# Substitutions in a minibinder against a PIN-family protein

The target, a putative toxin of a Burkholderiales toxin-antitoxin system: MERSERGAAVVLDTNVVLDWLVFEDPAVRPLADALADGRLSWIATEAMLDELRHVLTRPGLERWSERCAQALESAAAAVRTVEMPACDRPIPVCRDASDQKFIELALACNAPWLLTRDKELLRLARAARAAGTTVCPPAGWRAAG

The starting 80-residue binder: NESGLSPAEQRAELLRLARQALKYKRELREGRKNGMPSKEMKELRFQLYFVWREMAYRIKNASSPELREEFRRIYKEARQ

Backbone model:
């Protein structure tokens, strides 16, 4: 774990990215500010970005279509894309297999944060904390926490 | 205010969304129980999430504070 001039690494599940870039949920405003001013550094794998693109381009979001188009550009500008590192440590298993990539990346990169509202990812919080990763809802993120 | 919808029409739309959310919640419970593929499960979770966000939008834009409070209660009950 080497010191970095970049802000603390954060893994965001797809719904948190939507809350930030599409829905502009007030509960994620501090997270959005921290990302904008570099206090947090959003990391994601290509698989996570594929999921985001899928969600942003599917039919049924016409009310937010302009925001979805802008979100694709905003995400590309904000994200640091990484390859999933090898990880020798045991990784907690998420009951929702499609969400395993989020906890895997957080632990494999020693990211201090995984932000999610998903109940099944949140169930992993104790195991993740033992490995140095805080799993919490986006409203639970604070600069001191 | 949804482009001139009456309070009754606003209520009907929110209740329709609540029923849709409960339907998706049931499908997710059955899918997990019956081994539905994880990709299919994830699509249902996104669909449910969008229903929650649509309900939140309509709550925010309810035409009166009283209607908004009623809608928040409906939303809370549907989320359980």
């Amino acid at each position: 774990m080497e010191r970095s001039e970049r802000g603390a690494a954060v893994v965001l599940d797809t719904n948190v990215v939507l809350d930030w870039l599409v829905f502009e949920d007030p509960a994620v405003r501090p997270l959005a500010d921290a990302l904008a001013d570099g206090r947090l550094s959003w990391i994601a794998t290509e698989a996570m970005l594929d999921e985001l693109r899928h969600v942003l381009t599917r039919p049924g979001l016409e009310r937010w279509s302009e925001r979805c188009a802008q979100a694709l550009e905003s995400a590309a500008a904000a994200v640091r894309t990484v390859e999933m590192p090898a990880c020798d440590r045991p990784i907690p298993v998420c009951r929702d297999a499609s969400d395993q990539k989020f906890i895997e990346l957080a632990l494999a990169c020693n990211a201090p944060w995984l932000l999610t509202r998903d109940k099944e990812l949140l169930r992993l919080a104790r195991a993740a904390r033992a490995a140095g990763t805080t799993v919490c809802p986006p409203a639970g993120w604070r600069a001191a926490g | 205010n949804e482009s001139g919808l009456s309070p009754a029409e606003q209520r009907a739309e929110l209740l329709r969304l609540a029923r849709q959310a409960l339907k998706y919640k049931r499908e997710l419970r059955e899918g997990r129980k019956n081994g539905m593929p994880s990709k299919e499960m994830k699509e249902l979770r996104f669909q449910l999430y969008f229903v929650w966000r649509e309900m939140a939008y309509r709550i925010k834009n309810a035409s009166s504070p009283e209607l908004r409070e009623e809608f928040r209660r409906i939303y809370k009950e549907a989320r359980q």

The target's site includes an acidic cluster (Asp96, Asp99, Asp118), a largely nonpolar patch (Phe23, Val55, Leu61, Trp64), and further charges at Asp19, Asp25, Glu51, Arg58 and Arg63. Substituted residues belong to the binder's second helix unless placed elsewhere. All structures and outcomes here are computed, and none comes from an assay.

## Gln47 to Met, Phe50 to Lys, Tyr57 to Ile

Gln47 grazes target Arg58, Phe50 rests against target Val55, Arg58 and Leu61, and Tyr57 hydrogen-bonds to target Arg63. Do these substitutions improve predicted binding, or are they a liability?

They are a large liability, and no reliable pose emerges. Putting lysine's charge against nonpolar residues may contribute.

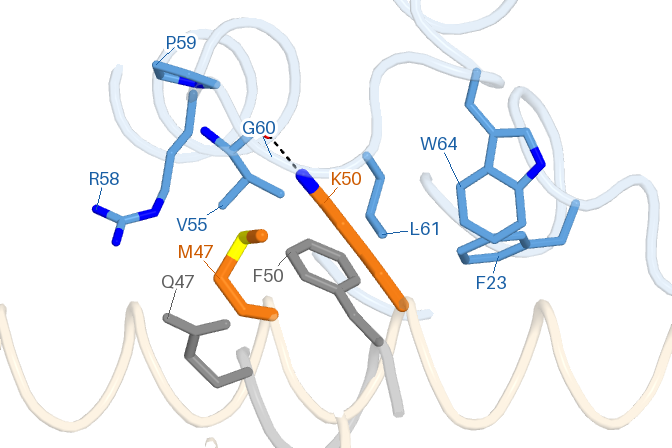
Phe50 to Lys and Gln47 to Met near target Val55, Arg58 and Leu61, with old side chains gray, new ones orange and target residues blue. Here and below, any dashes link polar atoms that lie close in one sampled model; a bond that most other predictions lack is treated as absent in the text.

## Arg45 to Lys, Tyr57 to Glu

Arg45 forms salt bridges with target Asp96 and Asp99, while Tyr57 lies against target Arg63 and Trp64. Does this pair give better affinity than the starting design has?

Yes, predicted affinity is better, and this becomes the running best. Lys45 keeps those bridges and adds target Asp118, suggesting that its compact charged tip suits the cluster. Glu57 makes no lasting contact, though either substitution could contribute.

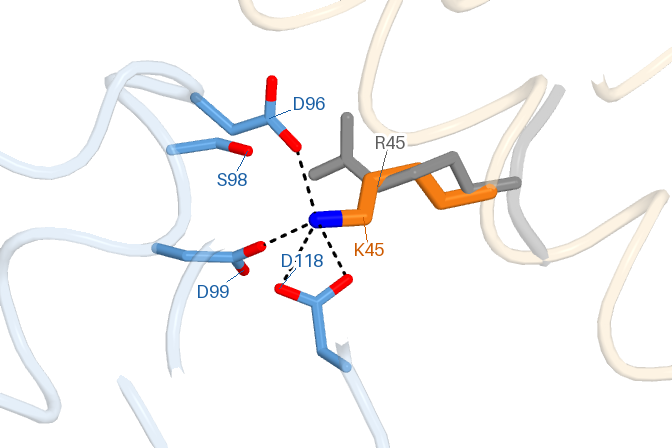
Arg45 to Lys beside target Asp96, Asp99 and Asp118.

## Glu43 to Ala, Phe50 to Gln, Arg53 to Leu

Glu43 pairs with target Arg58, Phe50 covers the nonpolar patch, and Arg53 bridges target Asp19 and Asp25. Should these substitutions go into affinity maturation?

No; they seem to undermine modelled binding severely. The binder shifts, bringing Gln50 and Leu53 against target Phe23 and Trp64. The lost salt bridges probably matter.

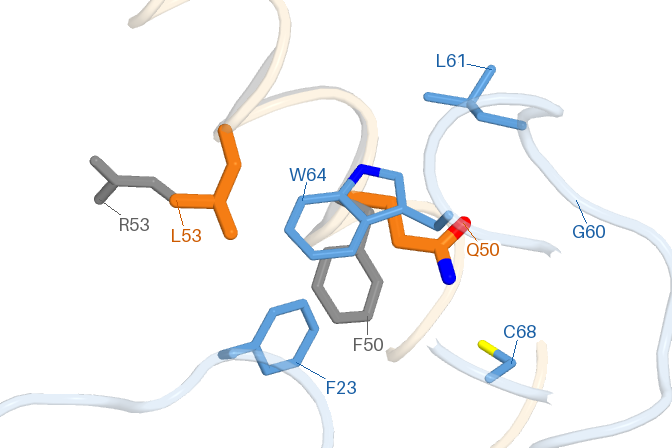
Phe50 to Gln and Arg53 to Leu near target Phe23 and Trp64, with the old binder overlaid on the new pose.

## Arg32 to Met, Phe50 to Leu, Arg53 to Tyr

Arg32, in the first helix, pairs with target Asp96 and Glu120. Phe50 and Arg53 both touch target Phe23. Does this variant raise, lower or preserve predicted binding?

It lowers it sharply. The pose moves, Leu50 reaches only target Leu61, and neither Met32 nor Tyr53 can form salt bridges. Nonpolar contact alone seems a poor replacement.

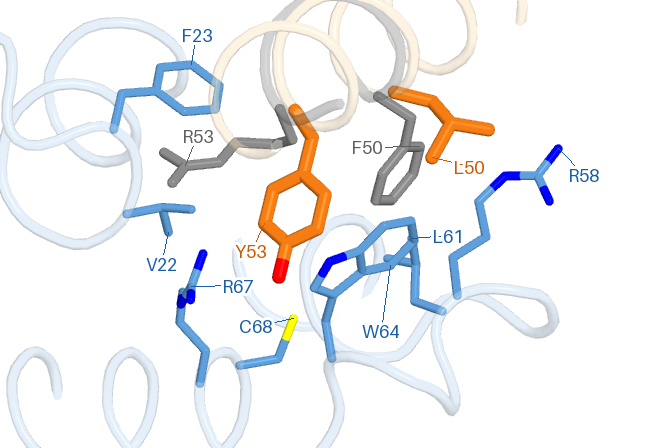
Arg53 to Tyr and Phe50 to Leu near target Phe23, Leu61 and Trp64, with the old binder overlaid on the new pose.

## Met41 to Lys, Phe46 to Arg

Met41 brushes target Asp96, and Phe46 nestles against target Thr14, Glu51 and Val55. Is this variant better, worse or the same as the running best?

Its predicted binding is far worse. Lys41 makes only glancing contact, and Arg46 retains just target Val55. Without a bridge to target Glu51, its charge may go uncompensated.

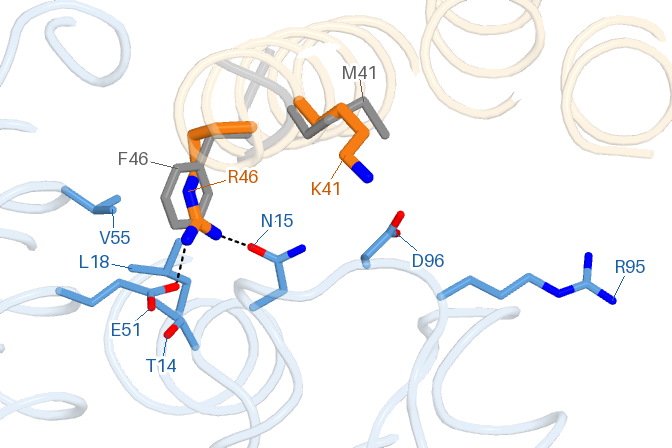
Phe46 to Arg and Met41 to Lys near target Glu51, Val55 and Asp96.

## Glu43 to Ile, Phe46 to Trp

Glu43 bridges to target Arg58, beside Phe46 on target Val55. Could this pair weaken the interaction?

Yes, it is predicted to weaken it greatly. Trp46 keeps the old ring's contacts and hydrogen-bonds to target Asn15, but Ile43 forfeits the salt bridge. That loss or the extra bulk may be responsible.

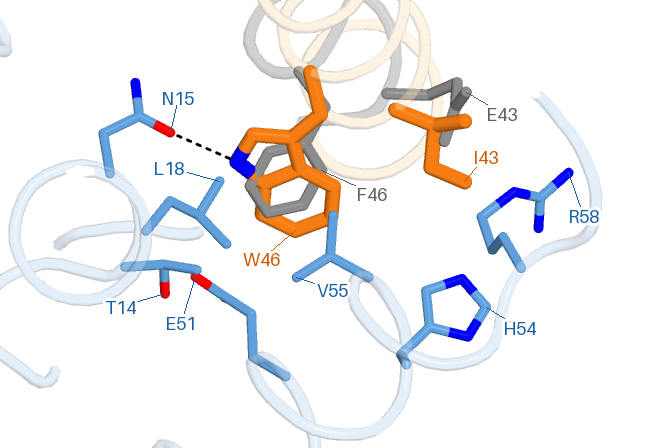
Phe46 to Trp and Glu43 to Ile near target Asn15, Val55 and Arg58.

## Phe46 to Tyr, Phe50 to Tyr

Both phenylalanines touch target Val55, and Phe50 also reaches target Leu18, Phe23, Arg58 and Leu61. Do added hydroxyls improve predicted binding, or are they a liability?

They are a major liability. Tyr46 gains a hydrogen bond to target Glu51, but Tyr50 touches only target Gly60 and Leu61. The nonpolar patch may accommodate a hydroxyl poorly.

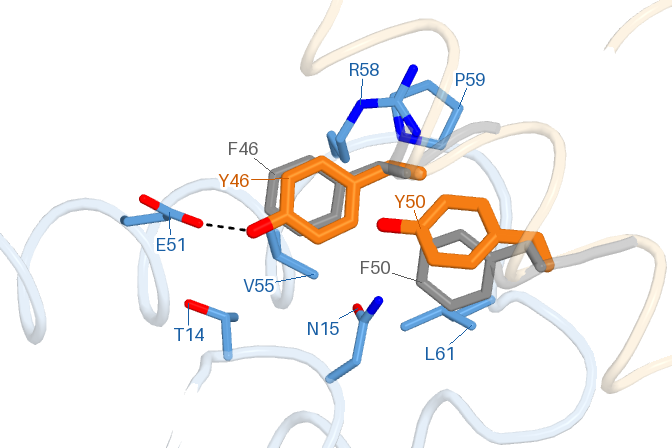
Phe50 to Tyr and Phe46 to Tyr near target Glu51, Val55 and Leu61.

## Phe46 to Met, Phe50 to Val, Glu54 to Ala

The two rings flank target Val55, and Glu54 pairs with target Arg63. Does this variant have better affinity than the running best?

No, predicted affinity is much poorer. Met46 preserves its position's contacts, but Val50 reaches only target Gly60 and Leu61, and Ala54 trades the salt bridge for contact with target Trp64. Valine is probably too short.

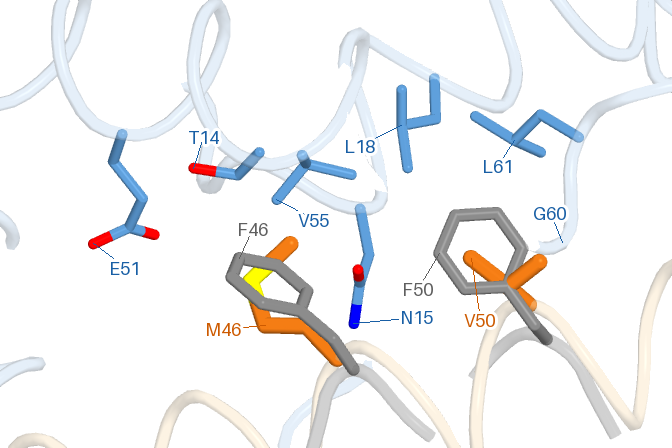
Phe46 to Met and Phe50 to Val near target Thr14, Val55 and Leu61.

## Phe46 to His, Arg79 to Ile

Phe46 touches target Thr14, Glu51 and Val55. Arg79, in the third helix, hydrogen-bonds through its backbone to target Lys119. Should this pair go into affinity maturation?

No; modelled binding suffers heavily. His46 stays against target Thr14 and Val55 and hydrogen-bonds to Glu51, while Ile79 loses steady contact. These modest changes do not clearly explain the drop.

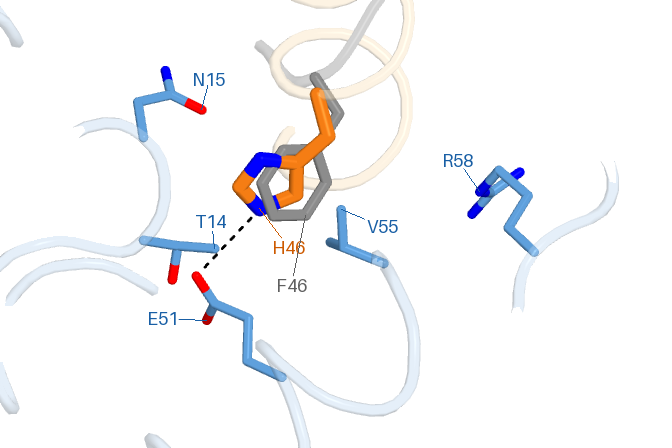
Phe46 to His beside target Thr14, Glu51 and Val55.

## Lys42 to Tyr, Arg53 to Lys

Lys42 bridges target Glu51 and Asp99, as Arg53 does target Asp19 and Asp25. Does this pair raise, lower or preserve predicted binding?

It lowers it greatly. Lys53 keeps its bridges, whereas Tyr42 simply leans on target Glu51 and His54. The missing charge at 42 is a plausible cause, though not isolated.

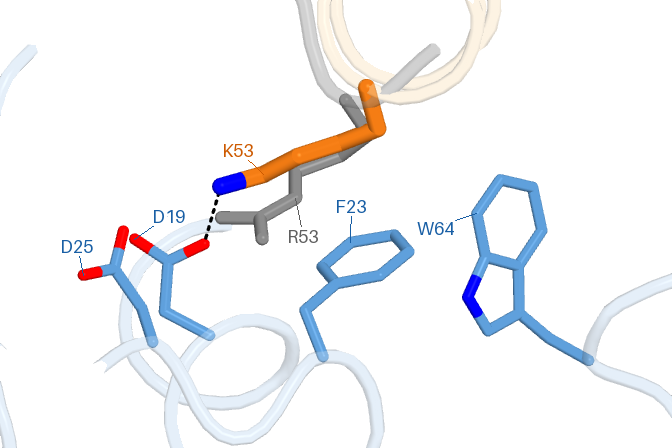
Arg53 to Lys beside target Asp19, Phe23 and Asp25.

## Gln20 to Arg, Arg53 to Tyr

Gln20, in the first helix, has no lasting target contact, while Arg53 pairs with target Asp19 and Asp25. Is this variant better, worse or the same for predicted binding?

It is much worse. Arg20 also makes no steady contact, and Tyr53 offers those aspartates only neutral hydrogen bonds. They appear to prefer a positive partner.

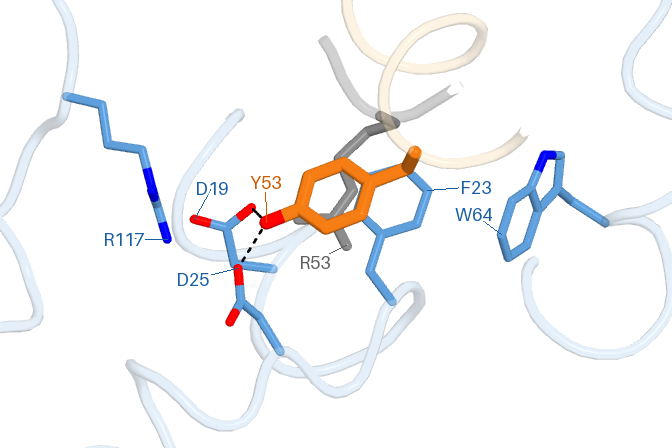
Arg53 to Tyr beside target Asp19, Asp25 and Trp64.

## Lys39 to Glu, Phe46 to Asn

Lys39 has no regular target partner, and Phe46 sits against target Thr14, Glu51 and Val55. Could this pair weaken the interaction?

Unlikely; predicted binding stays similar, and the running best is unchanged. Glu39 finds no partner, and Asn46 only skims target Val55 and Arg58. The contacts do not explain why losing the ring is tolerated here.

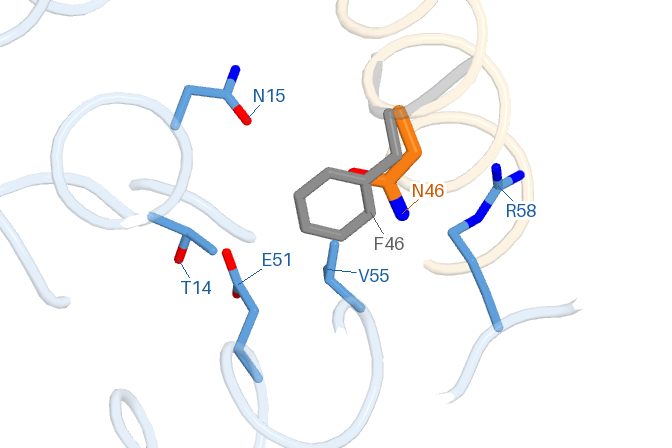
Phe46 to Asn near target Val55 and Arg58.

## Arg32 to Tyr, Met41 to Arg, Tyr49 to His

First-helix Arg32 pairs with target Asp96 and Glu120 but lies near the like-charged target Arg95. Met41 brushes target Asp96, and Tyr49 hydrogen-bonds to target Asp19. Do these substitutions improve predicted binding, or are they a liability?

They improve it, and become part of the running best. Tyr32 lies along target Arg95 and hydrogen-bonds to Asp96. Arg41 bridges to target Asp96 and bonds to the Arg95 backbone, while His49 keeps a bond to target Asp19. Relocating the positive charge may ease repulsion, but the credit cannot be divided.

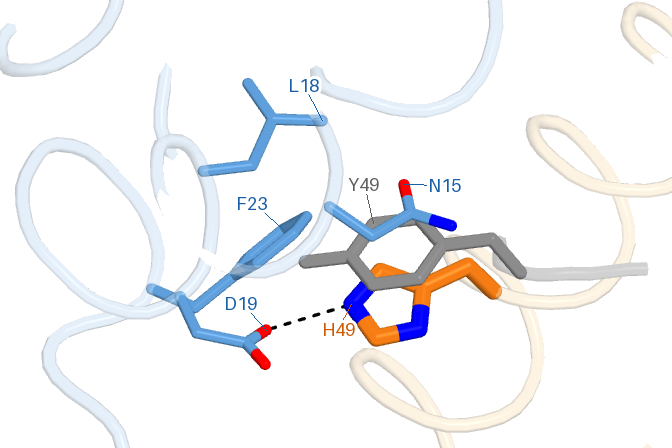
Tyr49 to His beside target Asn15, Asp19 and Phe23.

## Glu43 to Gly, Glu54 to Asp

Glu43 engages target His54 and Arg58, and Glu54 pairs with target Arg63. Does this variant have better affinity than the new running best?

No, predicted affinity is poorer. Asp54 keeps its bridge, but Gly43 loses both its hydrogen bond and its salt bridge. Glycine may also loosen the helix.

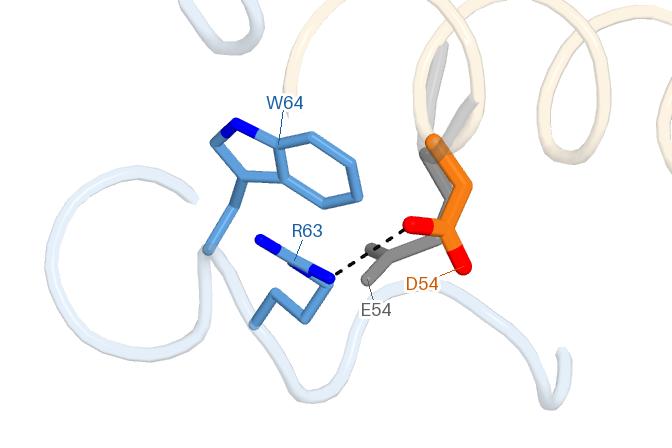
Glu54 to Asp beside target Arg63 and Trp64.

## Glu43 to Lys, Phe46 to Lys, Arg58 to Leu

Glu43 pairs with target Arg58, and Phe46 touches target Val55. The binder's own Arg58 sits near target Arg63. Should these substitutions go into affinity maturation?

No; predicted binding falls steeply, and the binder cannot be placed with confidence. New positive charges near target Arg58 may outweigh any repulsion relieved by Leu58.

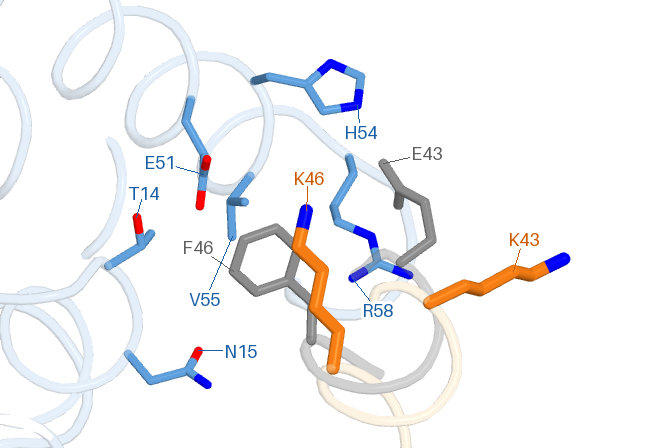
Phe46 to Lys and Glu43 to Lys near target His54, Val55 and Arg58.

## Phe50 to Tyr, Arg53 to Asp, Glu54 to Asp

Phe50 covers the nonpolar patch, Arg53 bridges target Asp19 and Asp25, and Glu54 pairs with target Arg63. Does this variant raise, lower or preserve predicted binding?

It lowers it drastically, leaving no trustworthy pose. Asp53 would face acidic residues, so repulsion is a likely contributor.

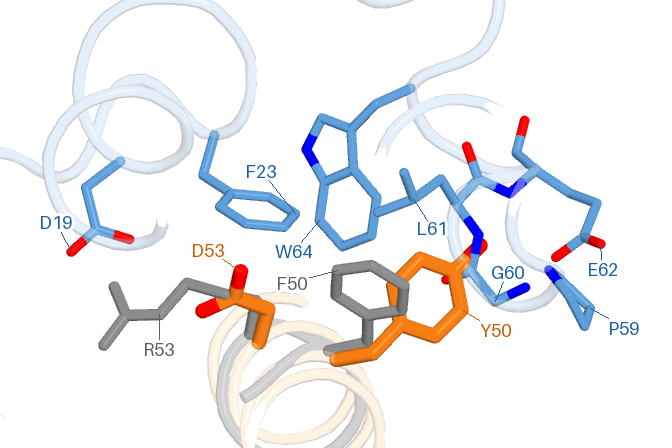
Phe50 to Tyr and Arg53 to Asp near target Asp19, Phe23 and Leu61, with the variant overlaid on the earlier pose.

## Phe46 to Asn, His49 to Leu

Phe46 touches target Thr14, Asn15, Glu51 and Val55, and His49 hydrogen-bonds to target Asp19. Is this variant better, worse or the same for predicted binding?

It is far worse. Asn46 makes only faint contact, and Leu49 stays against target Asn15 and Phe23 without the hydrogen bond. Since Asn46 was tolerated earlier, suspicion falls on Leu49, although the surrounding substitutions differ.

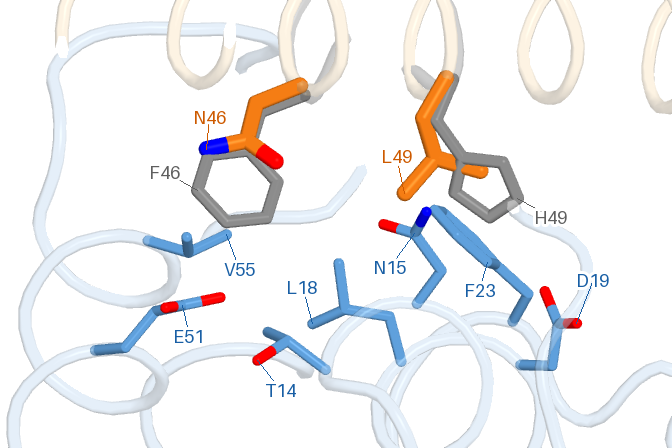
Phe46 to Asn and His49 to Leu near target Asn15, Asp19 and Val55.

## What this target wants

The best design overall carries Arg32 to Tyr, Met41 to Arg, Arg45 to Lys, Tyr49 to His and Tyr57 to Glu. Its predicted binding is far better than the starting design's, with a confidently modelled interface.

Its sequence: NESGLSPAEQRAELLRLARQALKYKRELREGYKNGMPSKERKELKFQLHFVWREMAERIKNASSPELREEFRRIYKEARQ

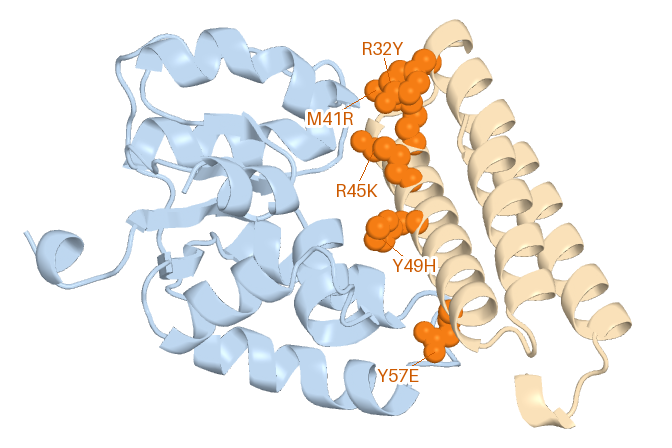
The final complex, with the target pale blue, the binder pale orange and side chains that differ from the start as orange spheres.

The predictions favor positive side chains at binder positions 41, 42, 45 and 53, facing the target's acidic residues, and negative ones at 43 and 54, facing target Arg58 and Arg63. They favor phenylalanine at 50 on the nonpolar patch, a hydrogen-bonding ring at 49 for target Asp19, and tyrosine at 32 alongside Arg41. Phenylalanine is the safest choice at 46, although asparagine is tolerated in one setting.

They argue against removing or reversing the charges at 42, 43 and 53, placing positive charge at 46, or making position 50 smaller or more polar. Every variant combines substitutions, so each single-position preference remains an inference.